The target was 8-oxo-dGTP diphosphatase, an enzyme that clears oxidized nucleotides before they can enter DNA, and the binder was a nanobody, numbered sequentially along its chain.

Target sequence: MTEVVAALIWDQNKFMICQRPDNKARGLLWEFVGGKVEPGETKEQALVRECQEELAITLNVGEVFMDVTHEYPDLTVHLTLFHATIREGIPQKLEHNDIRWITVDEIDQYEFCPADEEILRKLKVIM

Starting nanobody: DVQLQASGGGSVQAGGSLRLSCVASQNLSSRSIFGWYRQVPGSQRERVALIVLGDTYYAGSVEGRFTISRDNAKNSIYLQMNNLKPEDSAVYYCRAADGRAYWGQGTQVTVSS

This is the structural model for those sequences.
């Protein structure tokens, strides 16, 4: 099982979504910023590193919002999504095709990766 | 503005097949995201199938039975539905996303046991 972390980064009532580049699997679909946990890292450490690498920001990592397990044909991913805010930096598109700040009401304007659908359903219910 | 017209719904017995079509009023870019959604009265719309850059994604309940495809020459998106089940009965909607989302009008699919 591959441990993956992602950030639900808030700015007031908006959160950040990122568009995958068209040359990668699930290209042009939207997701939350994150990546794999590397050996020797906590989940929080991995998330801070991924956001520095992908967005050039430093996060305040909050509580876990939700975790999901998603089965792909050749591996199983355990995704942990954390509430977060930006401590330092202005987000830059270092790896993604686009980044946007959206409200919960705007979720339906975007097509998200399959693994994120359950997360988005929960956001629409509690917010 | 882009307009989408969905068609091909109808009534069929369980085990049967239908092919839905969605025609766009103008060419959409190769980077556009197309999907088919369905809705049963009293429920939220659910994503059934998605195609983007030639890659396809399906809801687990339809995987192996439904196939989404795109014909760029005809500005059309299709949903081939095989081995239909009564629980597939719904209004089906096509959707295109290219900076903003466009929805087709629904087409009813009714599968009798």
């Amino acid at each position: 099982m591959t441990e993956v972390v992602a950030a639900l980064i808030w700015d007031q009532n908006k959160f950040m979504i990122c568009q995958r580049p068209d040359n990668k699997a699930r290209g042009l679909l939207w997701e939350f910023v994150g990546g794999k946990v590397e050996p020797g890292e906590t989940k929080e450490q991995a998330l801070v590193r991924e956001c520095q690498e992908e967005l050039a920001i430093t996060l305040n990592v909050g509580e876990v919002f939700m975790d999901v397990t998603h089965e792909y044909p050749d591996l199983t991913v355990h995704l942990t999504l954390f509430h977060a805010t930006i401590r330092e930096g202005i987000p830059q598109k270092l790896e993604h095709n686009d980044i946007r700040w959206i409200t919960v009401d705007e979720i339906d304007q975007y097509e998200f990766c399959p693994a994120d659908e359950e997360i988005l359903r929960k956001l629409k219910v509690i917010m | 503005d882009v307009q989408l017209q969905a068609s091909g719904g109808g009534s069929v017995q369980a085990g049967g097949s239908l092919r839905l079509s969605c025609v766009a009023s103008q060419n959409l870019s190769s980077r556009s995201i197309f999907g088919w959604y369905r809705q049963v009265p009293g429920s939220q719309r659910e994503r059934v199938a998605l195609i983007v850059l030639g890659d396809t994604y399906y809801a687990g309940s339809v995987e192996g039975r439904f196939t989404i495809s795109r014909d760029n020459a005809k500005n059309s998106i299709y949903l081939q539905m095989n081995n239909l089940k009564p629980e597939d009965s719904a209004v089906y909607y096509c959707r295109a996303a290219d900076g903003r989302a466009y929805w087709g009008q629904g087409t009813q699919v009714t599968v009798s046991s």

The site spanned two stretches of the target. One held loop residues D22 and R26 and the strand leucines L28 and L29. The other ran from helical D108 and Q109 through a loop carrying E111 and F112 to helical P114 and E117. The binder's R31, I33, L50, V52, L53 and Y57 lay against the leucine side, while its Y37, R47 and R95 converged on the target's E111.

All structures and outcomes here were computed from models of the interface, and none was measured. Each mutant was compared with the reference, the best design up to that point, initially the starting nanobody.

Y57->Q in CDR2 made predicted binding much weaker. The tyrosine had rested against the target's R26, L29 and P114 and hydrogen-bonded to the R26 backbone. The mutant could not be placed reliably on the target, suggesting that glutamine, though able to hydrogen-bond, could not replace the broad ring.

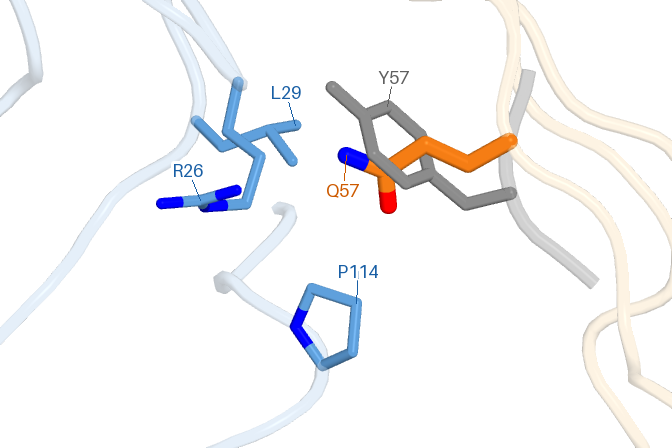
Y57->Q beside target R26, L29 and P114, with the old side chain gray, the new one orange and target residues blue. Each close-up shows one of several predicted models, with close polar atoms joined by dashes; some don't hold up in repeat predictions, and the text doesn't count them.

With L50->M in CDR2, predicted affinity was far lower. Leucine had fitted against the target's L29 and E111, and methionine yielded no dependable complex. Both are hydrophobic, so the spot probably depended on leucine's compact, branched shape.

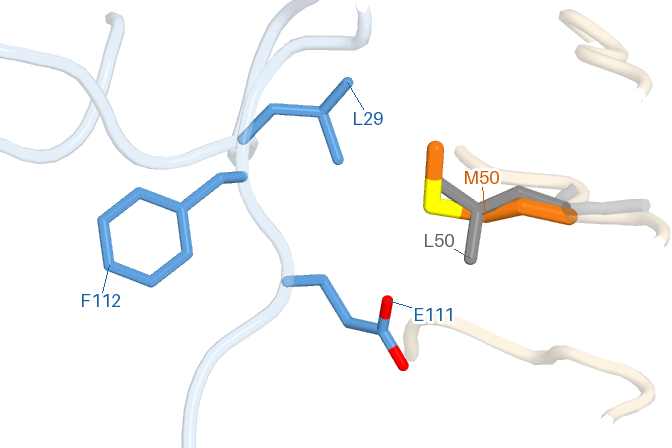
L50->M with target L29, E111 and F112.

The combination of I33->V, L50->R, L53->M and R95->L was computed to be strongly unfavorable. It altered three hydrophobic contacts around the target's L28 and L29 and removed the binder's R95 salt bridge to E111. The binding arrangement became uncertain, and no single edit could be blamed.

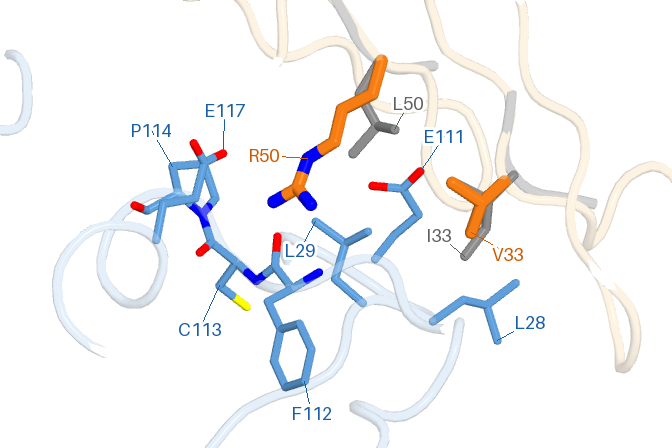
I33->V and L50->R overlaid on the reference pose, near target L28, L29, E111 and P114.

R95->Y in CDR3 lowered predicted affinity sharply. Besides pairing with the target's E111, arginine had hydrogen-bonded to the backbone of D108 and Q109. Tyrosine has neither the charge nor the multiple donors for that job, which likely explained why no convincing pose emerged.

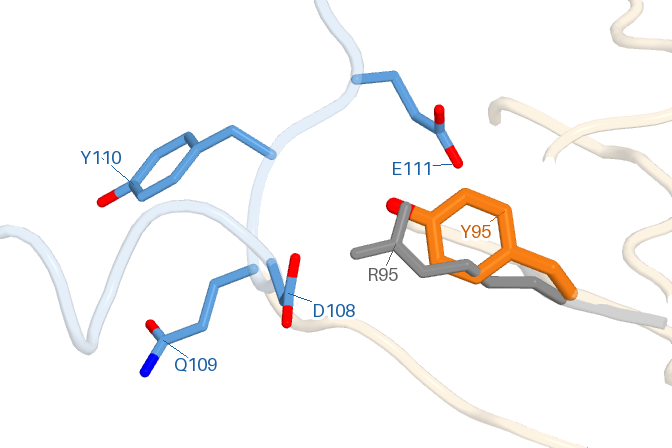
R95->Y overlaid on the reference pose, with target D108, Q109, Y110 and E111.

Predicted binding was much weaker for L53->P in CDR2. The leucine had leaned on the target's D22 and L28, whereas the mutant had no well-defined position. Proline has less reach and restricts the backbone, so it may have both given up the contact and distorted the loop.

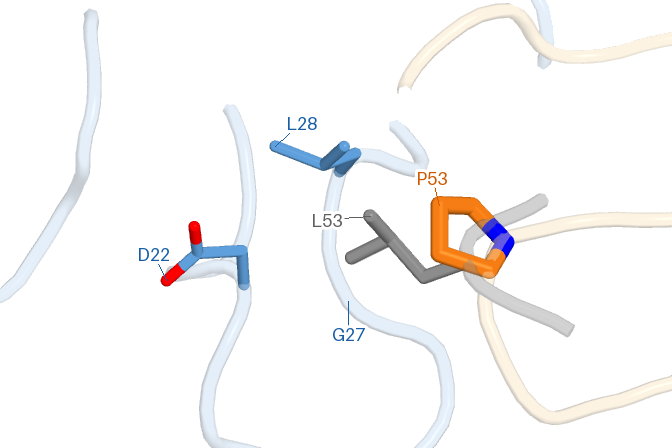
L53->P with target D22, G27 and L28.

A mutant carrying V52->R, L53->M and Y57->H had far lower predicted affinity. These CDR2 positions had together covered the target's L28 and L29, and the new set produced no trustworthy complex. A long, charged arginine beside two leucines was one plausible cause, but it was not isolated.

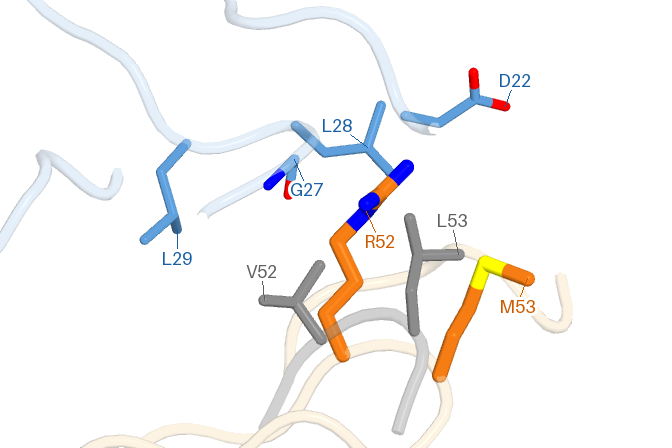
V52->R and L53->M overlaid on the reference pose, with target D22, G27, L28 and L29.

Together, L50->F, V52->L, Y57->V and G99->I were computed to be highly unfavorable. The first three positions had all touched the target's L29, while G99 in CDR3 had no lasting contact. Every replacement was hydrophobic, yet the pose was unresolved, so nonpolar character alone was apparently not enough.

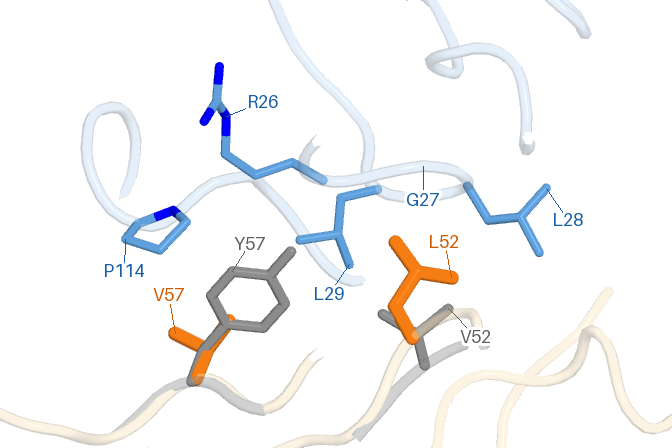
V52->L and Y57->V overlaid on the reference pose, near target R26, L28, L29 and P114.

For Y57->K, predicted binding fell a long way. Lysine offered a flexible chain where a flat ring had spanned the target's L29 and P114, and brought a positive charge near R26. No reliable complex was found, and as with glutamine, the missing ring was a reasonable explanation.

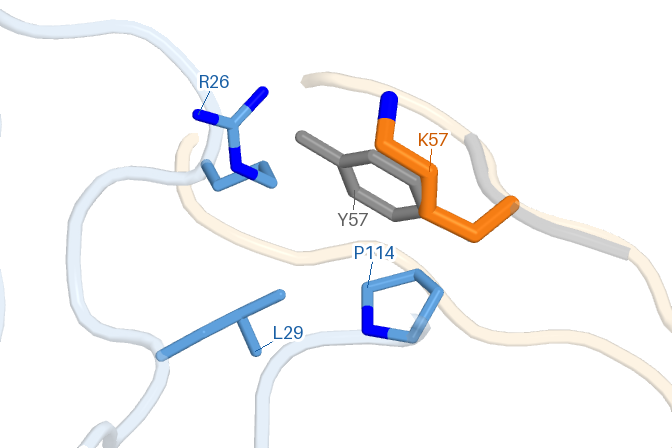
Y57->K overlaid on the reference pose, with target R26, L29 and P114.

L50->F, L53->A, Y57->D and G99->K gave a mutant with much lower predicted affinity. The set enlarged one leucine, trimmed another and removed the ring beside the target's P114. Aspartate might in principle have paired with the target's R26, but the model offered no credible arrangement to support that.

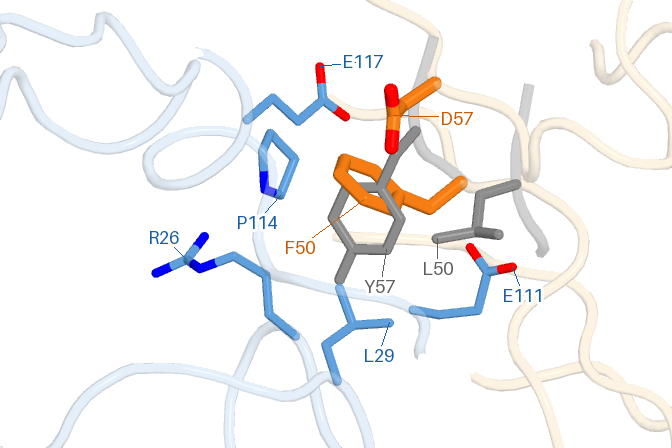
Y57->D and L50->F with target R26, L29, E111, P114 and E117.

Predicted binding dropped steeply with Y57->F, A97->L and A101->Y. Phenylalanine kept the ring but lacked the hydroxyl, and bulky residues replaced two CDR3 alanines that had only grazed the target's E111 and Q109. Either the missing hydroxyl or crowding in CDR3 could have accounted for the uncertain pose.

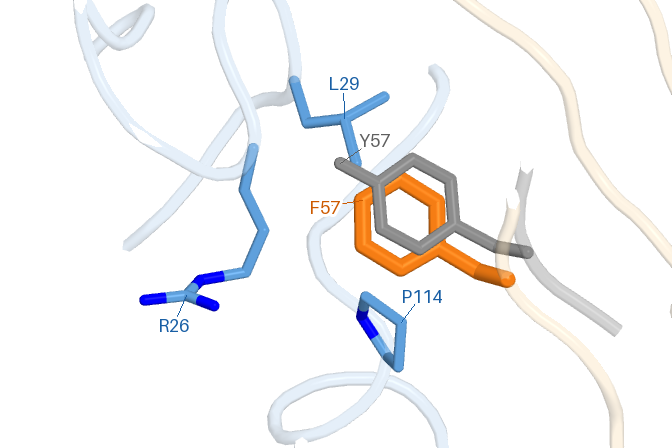
Y57->F with target R26, L29 and P114.

The set L50->T, Y57->W and G99->D was computed to be very unfavorable. Two residues touching the target's L29 changed at once, one becoming smaller and more polar and the other larger. The complex could not be modelled with confidence, and the individual effects remained unknown.

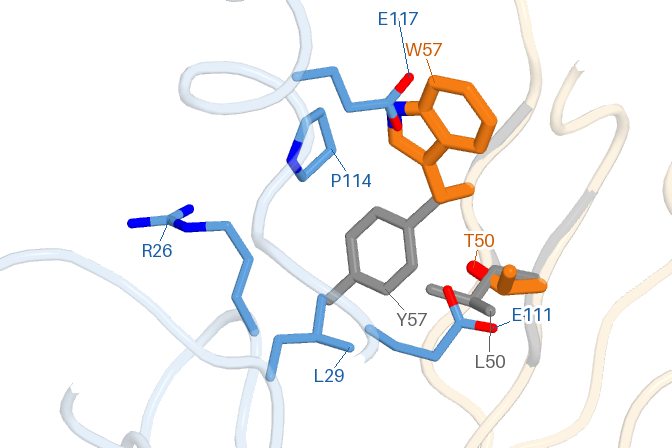
Y57->W and L50->T overlaid on the reference pose, near target R26, L29, E111 and P114.

A101->P in CDR3 raised predicted affinity. Alanine had only brushed the target's Q109, whereas proline settled against it. The ring added a little nonpolar surface and may also have steadied the loop. This mutant became the reference.

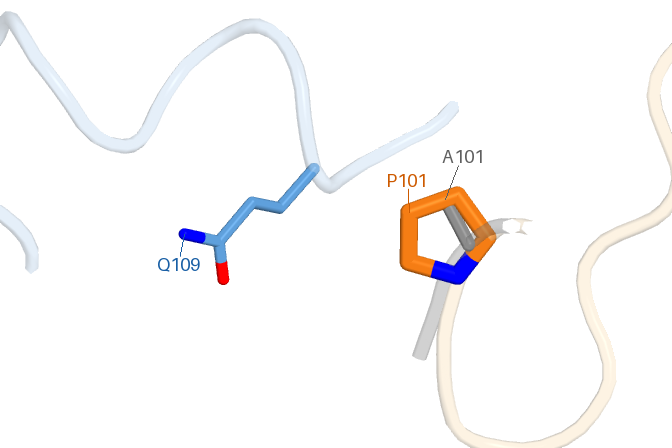
A101->P with target Q109.

With I33->F, L50->Y, L53->F and G99->P, predicted binding was far weaker. Aromatic rings replaced three aliphatic residues facing the target's D22, L28, L29 and E111, and proline replaced a glycine at the fringe of its R100. No dependable pose remained. Overfilling the interface was a possible cause, as was a change in CDR3 shape.

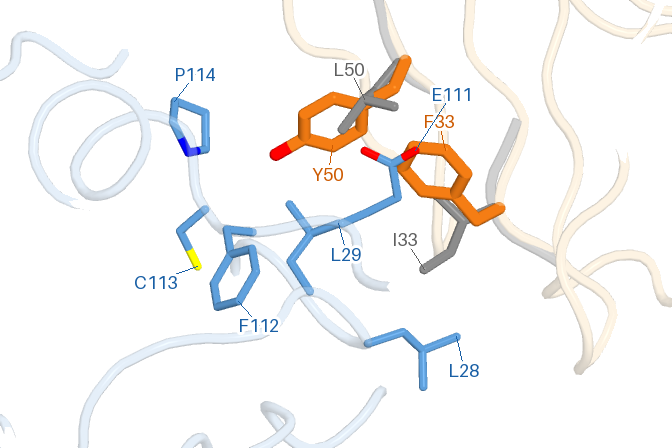
L50->Y and I33->F overlaid on the reference pose, near target L28, L29, E111 and P114.

Predicted affinity was much lower for V52->R, Y57->G and P101->F. This mutant put a charge by the target's leucines, deleted the side chain that met P114, and exchanged the proline against Q109 for a larger ring. Its placement was unreliable, and any of the three could have contributed.

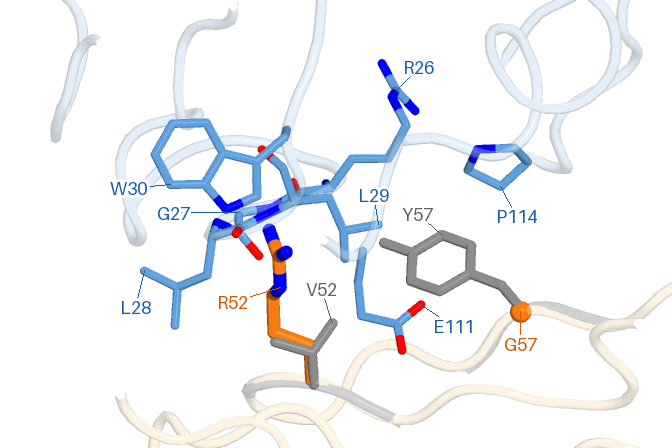
V52->R and Y57->G overlaid on the reference pose, near target R26, L28, L29 and P114.

V52->S, D55->E and A97->T together made predicted binding much stronger. Valine had lain against the target's L28 and L29, and serine instead hydrogen-bonded to the G27 backbone. Glutamate, one carbon longer than an aspartate that had made no steady contact, reached the target's R26 backbone. Threonine lightly touched the target's E111, while the binder's R95 lost its packing there but kept the salt bridge.

The exposed backbone of the target loop appeared to suit polar partners, although this mutant could not apportion credit among the edits. All three were carried into the new reference.

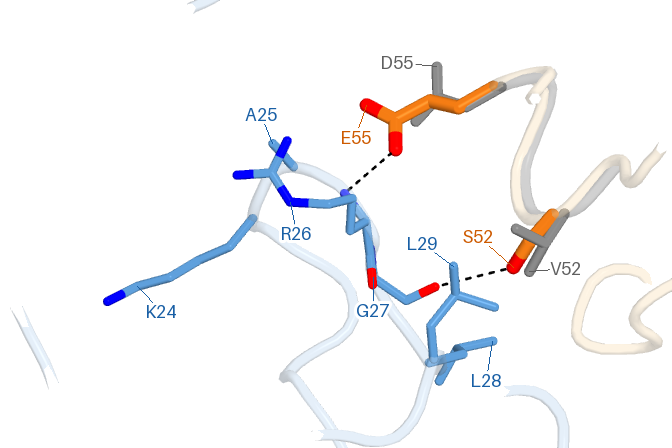
V52->S and D55->E beside target residues K24 through L29, including R26 and G27.

The reversion T97->A was computed to be strongly unfavorable. Both side chains made only glancing contact with the target's E111, and the binder's R95 even regained its packing on that residue, so the contacts did not explain the loss. Threonine nevertheless mattered in this background, perhaps by shaping CDR3, and it was retained.

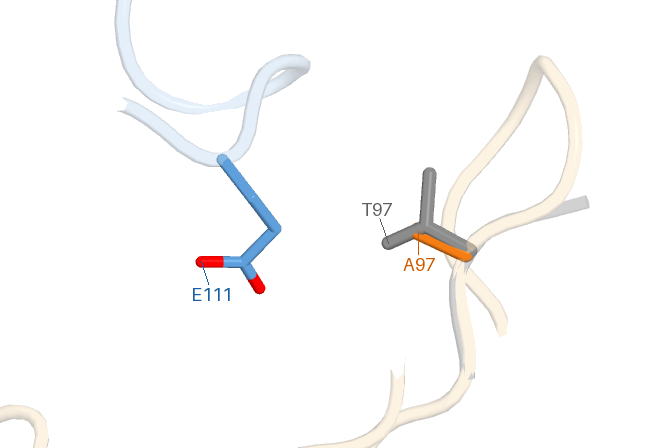
T97->A with target E111.

L53->I gave weaker predicted binding. Isoleucine met the same target residues as leucine, D22, G27 and L28, and the binder's R31 gained a hydrogen bond to the target's N97. These contacts did not account for the decline. Branching nearer the backbone may have suited the loop less well, and leucine stayed.

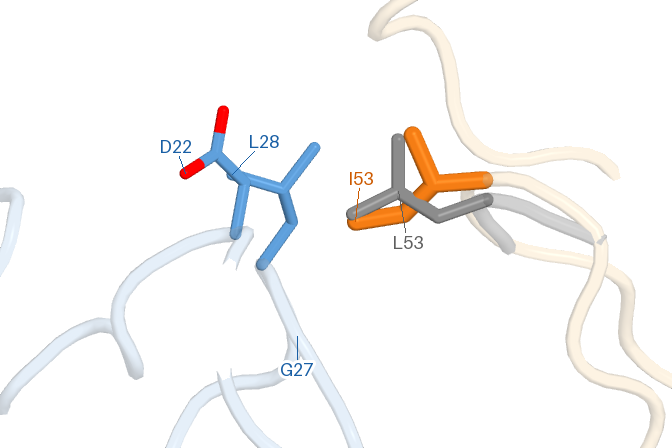
L53->I with target D22, G27 and L28.

For S52->G, Y57->R and R95->P, predicted affinity was far lower. The edits removed the serine that bonded to the target's G27, the ring over L29 and P114, and the salt bridge from position 95 to E111. With both sides of the site disturbed, no convincing complex was obtained.

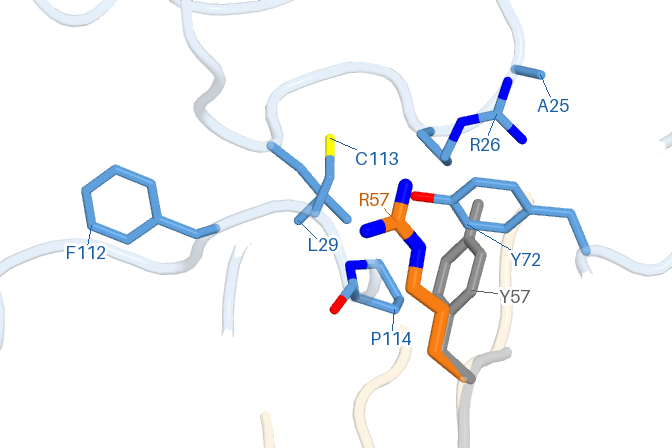
Y57->R overlaid on the reference pose, near target R26, L29, Y72 and P114.

Combining I33->V, F34->L, T56->A and G99->D was computed to be favorable. In CDR1, valine kept isoleucine's contacts with the target's L29 and E111 but no longer reached L28. Positions 34 and 56 had no steady target contact before or after. Aspartate came just within touch of the target's R100, a possibly helpful opposite charge, and the binder's Y37 gained packing against E111.

The gain could not be assigned to one edit, and all four were kept. I33->V and G99->D had each appeared in a much poorer mutant, a reminder that a poor combination says little about its individual members.

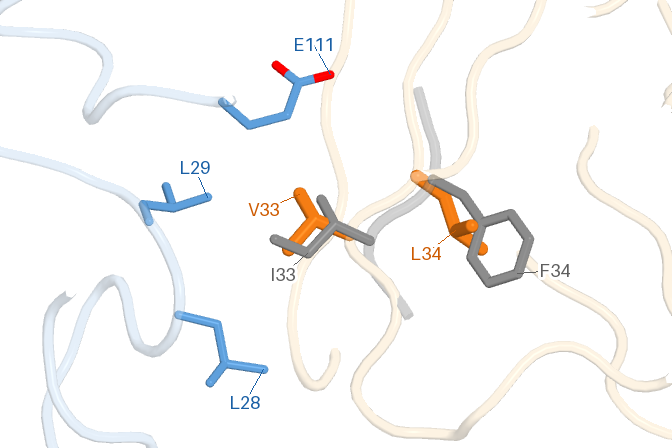
I33->V and F34->L with target L28, L29 and E111.

This mutant was the best design overall, with a confidently modelled interface and much stronger predicted binding than the start. It carried I33->V, F34->L, V52->S, D55->E, T56->A, A97->T, G99->D and A101->P.

Final nanobody: DVQLQASGGGSVQAGGSLRLSCVASQNLSSRSVLGWYRQVPGSQRERVALISLGEAYYAGSVEGRFTISRDNAKNSIYLQMNNLKPEDSAVYYCRATDDRPYWGQGTQVTVSS

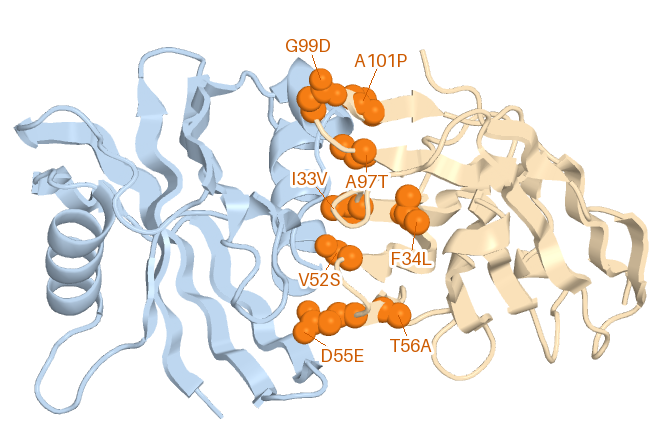
The whole final complex, with the target pale blue, the binder pale orange and side chains that differ from the start as orange spheres.

On the acidic side of the site, the predictions favored positive charge and hydrogen-bond donors. The binder's R95 paired with the target's E111 and bonded to the D108 and Q109 backbone. Framework R47 bridged E111 and E117 and bonded to the F112 backbone, Y37 hydrogen-bonded to E111, and R31 paired with D22 across the site, though these three were never varied.

Around the target's L28 and L29, the predictions favored closely fitted side chains: leucine at binder positions 50 and 53, a small branched aliphatic residue at 33, and tyrosine at 57, whose final contacts were packing against R26, L29, Y72 and P114. At the edges, they favored proline at 101 against the target's Q109 and threonine at 97. Serine at 52 and glutamate at 55, bonded to the target's G27 and R26 backbone, were supported as part of a set.

The predictions argued against giving up the binder's R95 or Y57, crowding the leucine patch with large or charged residues, and assuming that conservative swaps are safe, since even L50->M and L53->I lowered predicted affinity.